# Side-chain changes in a nanobody against a TfoX N-terminal domain

A protein surface that mixes charged side chains, histidines and small hydrophobic residues poses an awkward problem for a binder. Covering the nonpolar parts can be favorable, but any polar group covered along with them loses water and needs a new partner. The site studied here was such a surface, made of helices and loops on a TfoX N-terminal domain-containing protein from Comamonadaceae, and the binder was a 121-residue nanobody. Every structure and every effect on binding described here was computed, and none was measured.

Target sequence, possibly one domain of the protein: MPARPLSDEALQLAAAVRDALAHRGDVEERTLFGCLAFMVDGKLCLGVKGDELLVRLPPQRHAEFQERQGAREMSPTGKMPGYFWVEPDGYATRTQWEAWLHEALAFNPLARATPARRQRPGARDAEV

Starting nanobody: QVQLVETGGGSVQAGDSLTLSCAASERISSVYAMGWYRQVPGKEREPVAALAVLTDSGNYADSVEGRFTISRDNAKNTMYLRMSSLKPEDTAVYYCAADYSIRVNGEYFYWGQGTQVTVSS

The two are predicted to dock like this:
Amino acid sequence: MPARPLSDEALQLAAAVRDALAHRGDVEERTLFGCLAFMVDGKLCLGVKGDELLVRLPPQRHAEFQERQGAREMSPTGKMPGYFWVEPDGYATRTQWEAWLHEALAFNPLARATPARRQRPGARDAEV
Amino acid sequence: QVQLVETGGGSVQAGDSLTLSCAASERISSVYAMGWYRQVPGKEREPVAALAVLTDSGNYADSVEGRFTISRDNAKNTMYLRMSSLKPEDTAVYYCAADYSIRVNGEYFYWGQGTQVTVSS
């Protein structure tokens, strides 16, 4: 079976995320959770799958984010608090889009390192 | 060029409160996120608190949750860290940092020079 290419929606959303993160010199793109993941400071920050945006947010505020338009928790079993998929209705306006970016970028320094090392040569460890 | 200047550090007793200020030379309303980090000699700089500026949402490291509060005053271009119930393990040099949404003087991310906080038993 040939590898499945990213959809046009995924390519456009990924371009928007790249533009939003263009100010950072510490961004790496990797495949994670079946999506195109944007690692900031070695930690998952944002992601793209189809037309949905993955956001990594403070676990302590999980219940708050569940109430946001277009957001749904990534793990229905509750194993990944703070991880959300956001559908287009949840990031359709500039205000909505920027709010998700601000929350994800503000949390990123406090985030725990992603457990699995992917496409990283050398001696970097999975730590924050 | 963006300058971040921390003030308000000092020596206090365990249980005391202290408020740190971070004055910015550029508008903080253009910032994605601002935050406070601390560093103990011989250890890595660690994050303490972060503010999502658009949503005015504060987030904290587990070690300071419930004791520290991050806030800002856009009119003064200043971010604050209110530290209460201070413990000797809070002793460190505290740095503020800002992640600007637009390029300022060729860069987006800036650090202050640091302010010492010392908490005695």

Residues were numbered sequentially along each chain, without an antibody numbering scheme. Each trial made one mutation in the running best and was compared with it. The starting nanobody, which could not be placed on the target with confidence, was the first running best.

## CDR2 of the binder

Trial 1, N59->G in CDR2, made no appreciable difference in the prediction. The mutation removed an amide side chain and gave the backbone more freedom. Neither version had a dependable position on the target, so the trial said little about what this residue might touch. N59 was retained.

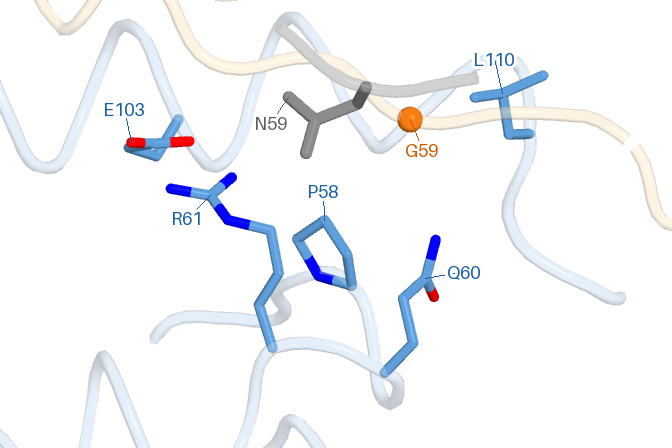
Binder mutation N59->G near target P58, Q60, R61 and E103, with the old side chain in gray, the new one in orange and target residues in blue. These views use one predicted model apiece and draw its polar contacts as dashes; the description keeps to bonds found in a majority of the models.

In trial 2, T55->W was predicted to destabilize the complex. A small CDR2 side chain with a hydroxyl gave way to a large aromatic one. Either the added bulk or the missing hydroxyl could have mattered, but with both poses uncertain, no contact could be blamed. The mutation was dropped.

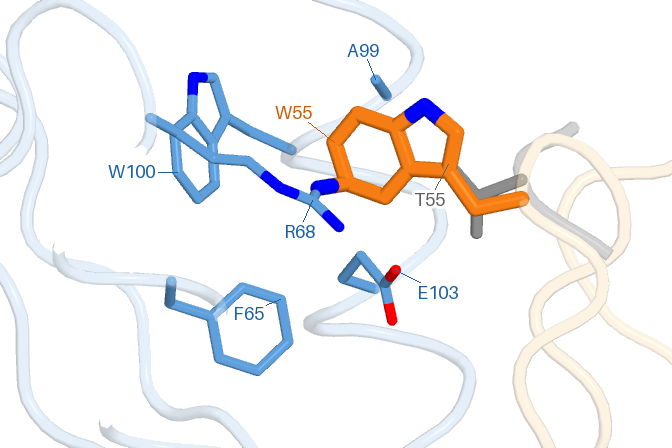
Binder mutation T55->W, with target F65, R68, A99, W100 and E103.

Trial 3 made L51->M, also in CDR2, and came out about level in the prediction. Methionine keeps the hydrophobic character and roughly the volume of leucine, so a neutral result was chemically unsurprising. The placement remained unresolved, and the starting design stayed the running best.

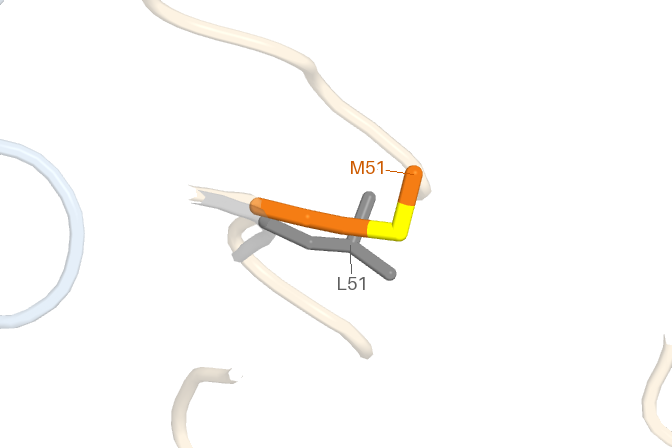
Binder mutation L51->M, with no target residue close enough to be drawn.

T55->V, in trial 4, came out behind in the prediction and was discarded. Valine has nearly the shape of threonine, with a methyl in place of the hydroxyl, so bulk was an unlikely cause here. Both replacements at this position had removed the hydroxyl, which suggested that it was useful, although no reliable pose showed a partner for it.

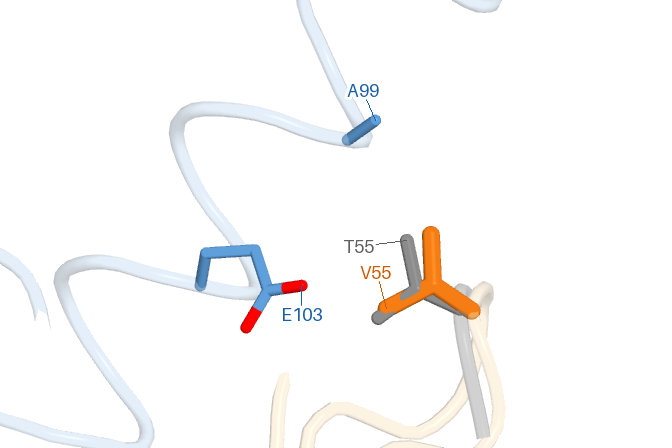
Binder mutation T55->V, with target A99 and E103.

## CDR3 of the binder

In trial 5, F109->L was predicted to stabilize the complex, and the variant became the running best. The nanobody now took up a credible position on the target, yet L109 itself, in CDR3, made no persistent contact with it. The contacts therefore did not explain the gain. One possibility was that the smaller side chain let the loop settle differently and present its other residues better.

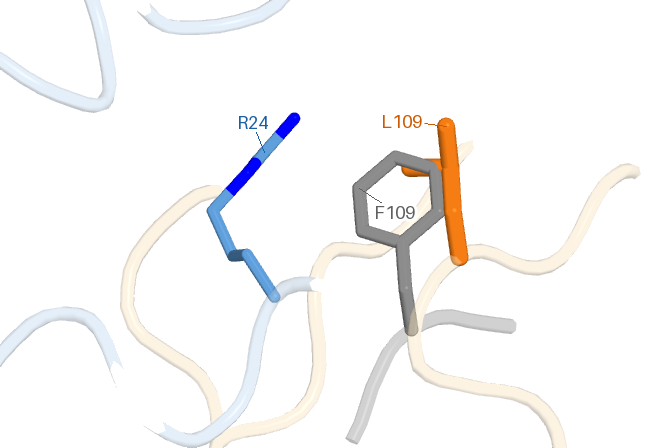
Binder mutation F109->L, with target R24.

Trial 6 introduced D99->N in CDR3 and fell behind in the prediction. In the running best, binder D99 formed a salt bridge with R24, on a loop of the target. Asparagine has almost the same shape but no charge, and with it the pose became uncertain again. So small a change pointed to the negative charge as the useful feature, and D99 was kept.

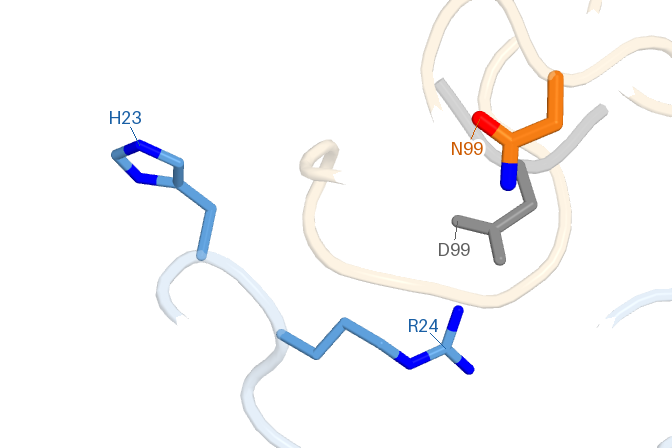
Binder mutation D99->N, with target H23 and R24.

## Binder loops along the target's helices and loops

G58->M in trial 7 was predicted to destabilize the complex severely. Binder G58, in CDR2, had only grazed target R61, and the methionine variant could not be placed reliably. Losing so faint a contact hardly accounted for the size of the effect. Glycine can adopt backbone angles that other residues resist, so the loop may have needed that freedom, or may have lacked room for a side chain. The mutation was not kept.

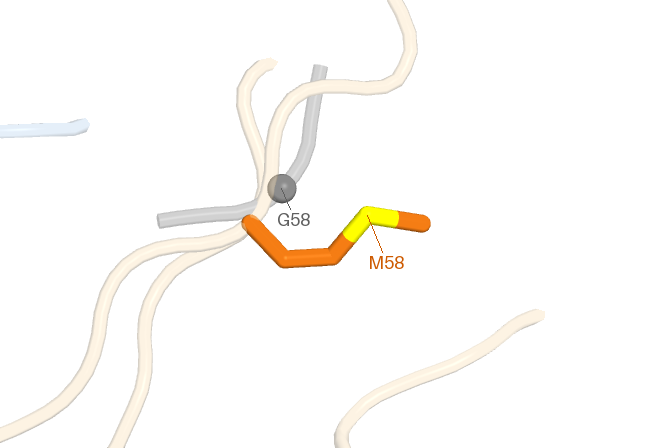
Binder mutation G58->M, with no target residue near enough to be drawn.

Trial 8, Y32->D in CDR1, came out far behind in the prediction. Binder Y32 had lain against target H23, H102 and L105 and hydrogen-bonded to the backbone of target A20, while its own backbone bonded to H102. It thus linked two helices and a loop of the target. Aspartate offered neither the reach nor the flat surface, and it brought a charge that is costly to bury. The variant had no trustworthy pose and was set aside.

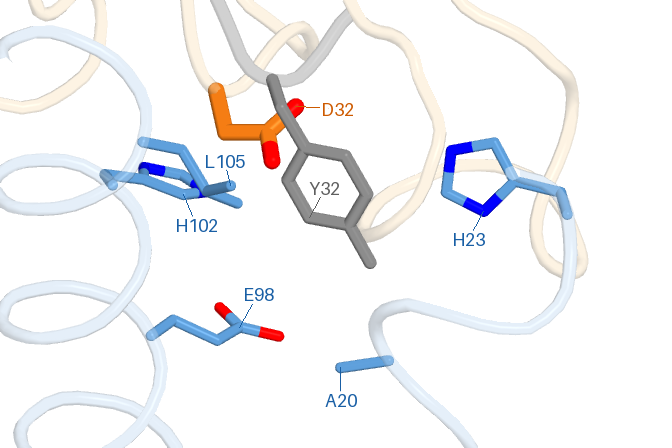
Binder mutation Y32->D, with target A20, H23, E98, H102 and L105.

With Y32->L in trial 9, the predicted destabilization was again large. Leucine supplied an uncharged, hydrophobic side chain, but it lacked the ring that had rested against the target's histidines and could not form the side-chain hydrogen bond to target A20. The pose was once more unresolved. Together the two variants suggested that hydrophobicity alone was insufficient here, though they did not separate the value of the ring from that of its hydroxyl. Y32 stayed.

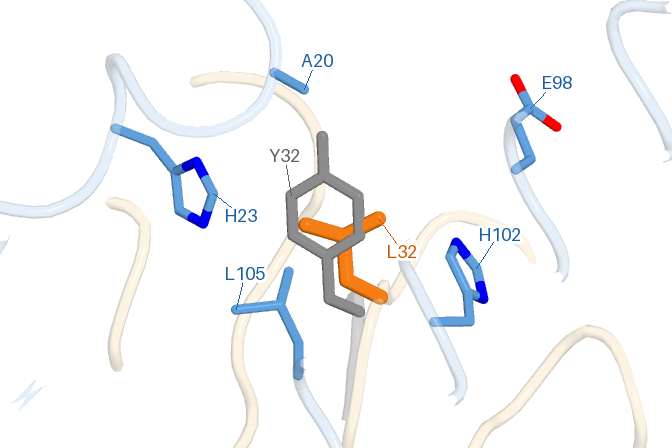
Binder mutation Y32->L, with target A20, H23, E98, H102 and L105.

Trial 10 changed Y108->L in CDR3 and came out behind in the prediction. Binder Y108 had rested against target H23 and R24 and made a hydrogen bond to the backbone of H23. An aromatic face suits the flat ends of histidine and arginine, and leucine offers neither that face nor a polar tip. These losses plausibly explained the result, but the variant's own placement was too uncertain to confirm it. The running best was unchanged.

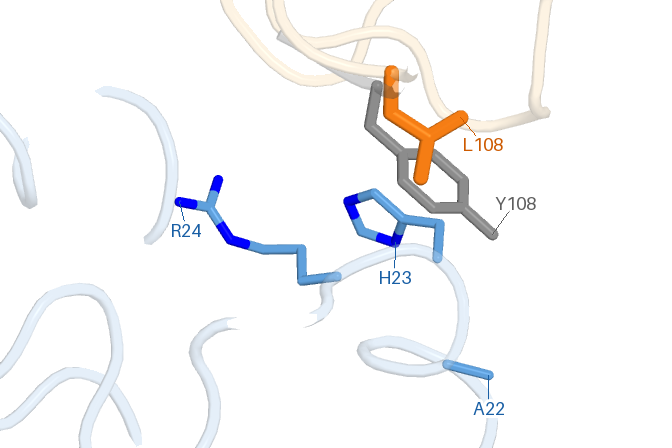
Binder mutation Y108->L, with the variant laid onto the earlier design's pose, beside target A22, H23 and R24.

In trial 11, S57->Y in CDR2 was predicted to destabilize the complex strongly. Binder S57 had formed a hydrogen bond with target E103, and the tyrosine variant had no dependable pose. Both residues carry a hydroxyl, but tyrosine holds it much farther from the backbone, at the end of a rigid ring. The likely reading was that this spot required a hydrogen-bond donor on a short side chain. Serine was retained.

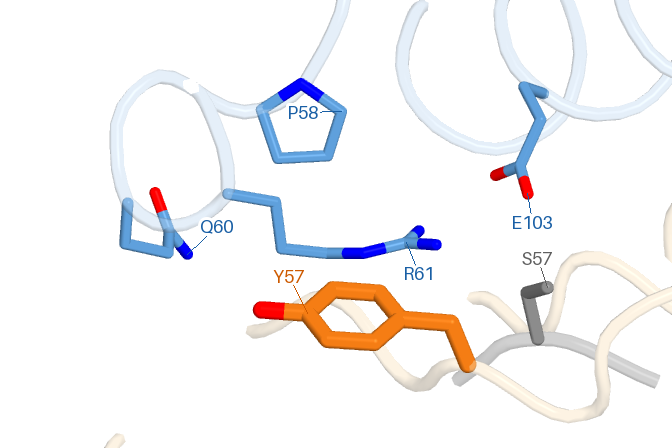
Binder mutation S57->Y, with target P58, Q60, R61 and E103.

## Around the target helix bearing H102

A33->Y, in trial 12, came out far ahead in the prediction and became the running best. At this CDR1 position, alanine had touched only target A106, whereas tyrosine covered both A106 and P109. Alanine and proline present a low, nonpolar surface, well suited to an aromatic ring lying across it.

Contacts also appeared in CDR3, where binder D99 gained a hydrogen bond and close contact with target H23, and binder R103 came to rest against the same histidine. The ring may therefore have helped both by covering more of the helix and by seating the whole nanobody better.

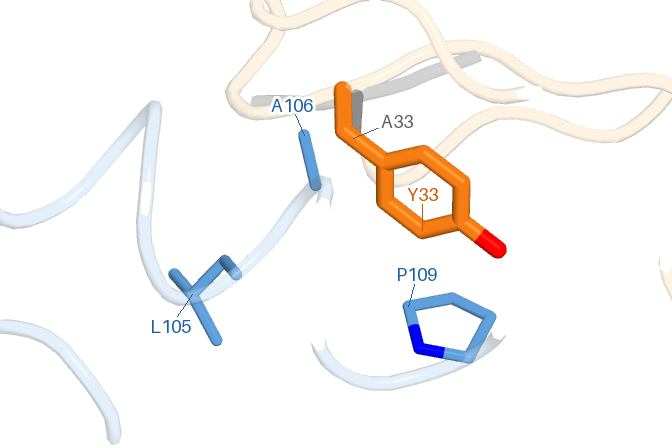
Binder mutation A33->Y, with target L105, A106 and P109.

Trial 13, S101->K in CDR3, was predicted to stabilize the complex, and the mutation was carried forward. The binder's serine had only brushed target H23, while the longer lysine reached target H102 and formed a hydrogen bond with it. Lysine can donate such a bond to an unprotonated histidine nitrogen.

Two hydrogen bonds disappeared at the same time, one from the backbone of binder Y32 to target H102 and one from binder Y108 to target D26. The new bond may have outweighed them, but the contacts alone did not establish why the exchange was favorable.

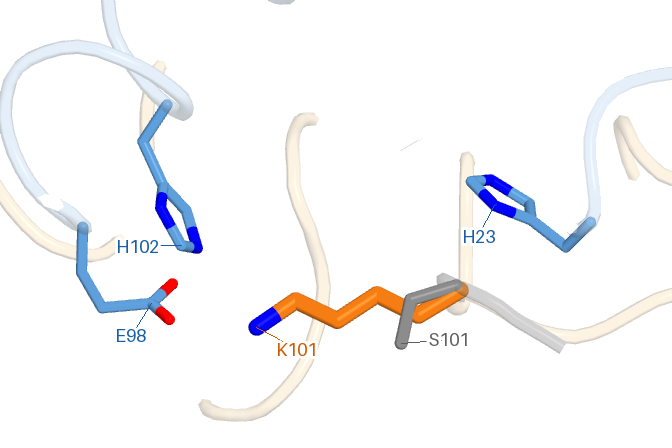
Binder mutation S101->K, with target H23, E98 and H102.

Trial 14 applied T55->W to the running best, now carrying L109, Y33 and K101, and it came out behind in the prediction. This time both poses could be interpreted. Binder T55 sat against target A99 and E103 and hydrogen-bonded to E103. Tryptophan still touched both and also reached target R68, but the hydrogen bond was gone. Elsewhere, binder L54 gained contact with target A99, and binder Y108 recovered its bond to target D26.

The added contacts evidently did not compensate. Covering a glutamate while removing its hydrogen-bond partner was a plausible penalty, and one that also fitted the earlier tryptophan and valine results. T55 was kept.

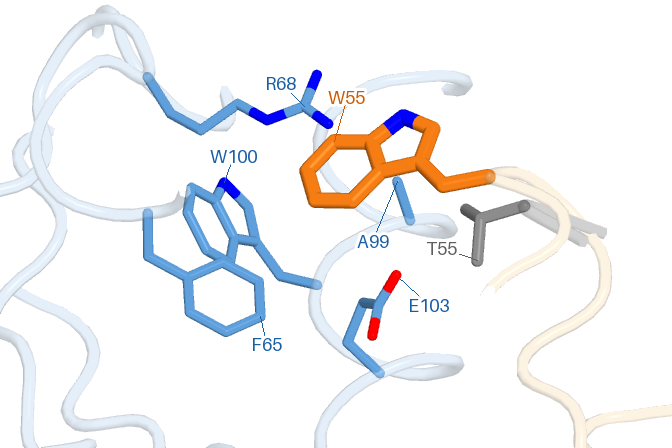
Binder mutation T55->W, with target F65, R68, A99, W100 and E103.

In trial 15, Y33->A was predicted to destabilize the complex and was not adopted. In the running best, binder Y33 spanned target L105, A106 and P109, and alanine reduced this to A106 alone. Binder K101 also lost its hydrogen bond to target H102, while the backbone of binder Y32 regained its bond there and binder L54 picked up target A99. The reversal supported the view that the ring was valuable in the presence of K101 too, and hinted that it helped hold the lysine within reach of its partner.

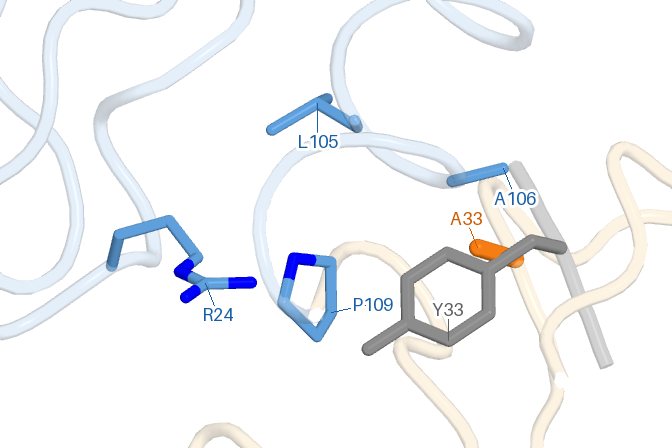
Binder mutation Y33->A, with target R24, L105, A106 and P109.

## The interface as a whole

The best design overall was that of trial 13, which combined F109->L, A33->Y and S101->K. It came out far ahead of the starting nanobody in the prediction, and its interface was modelled with confidence.

Final nanobody: QVQLVETGGGSVQAGDSLTLSCAASERISSVYYMGWYRQVPGKEREPVAALAVLTDSGNYADSVEGRFTISRDNAKNTMYLRMSSLKPEDTAVYYCAADYKIRVNGEYLYWGQGTQVTVSS

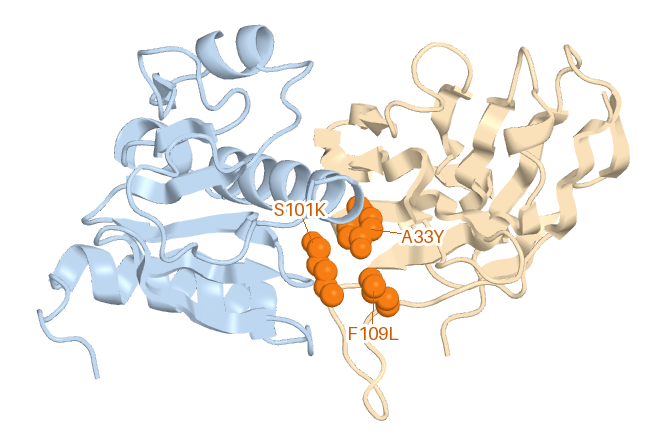
The whole final complex, with the target in pale blue, the binder in pale orange and the side chains that differ from the start as orange spheres.

Along the target's helices, the predictions favored two neighboring tyrosines in CDR1. Binder Y32 lay against target H23, H102 and L105 and bonded to the backbone of A20, while binder Y33 covered the nonpolar patch of target L105, A106 and P109. Target H102 also had hydrogen bonds with binder K101 and the backbone of binder V31. Binder P47, A52 and L54 added nonpolar contact, although they were never varied.

Near target E103 and R61, the predictions favored short hydroxyl-bearing side chains. Binder T55 and S57 both bonded to E103, and S57 also bonded to R61, beside a glycine at binder position 58. Binder N59 bonded to R61 as well, but its importance was unsettled, since it was tested only before a reliable pose emerged.

At the target's loop from H23 to D26, the predictions favored a negative charge at binder position 99, facing R24, and a tyrosine at binder position 108. Binder R103, also untested, contacted this loop, and leucine was preferred to phenylalanine at binder position 109, apparently for an indirect reason.

The changes to avoid, by these predictions, were removing the ring at binder position 32, 33 or 108, neutralizing binder D99, losing the hydroxyl of binder T55, and placing large side chains at binder positions 55, 57 or 58. Added bulk was favored where it covered nonpolar target surface or reached a new polar partner, and disfavored where it displaced an existing hydrogen bond to target E103.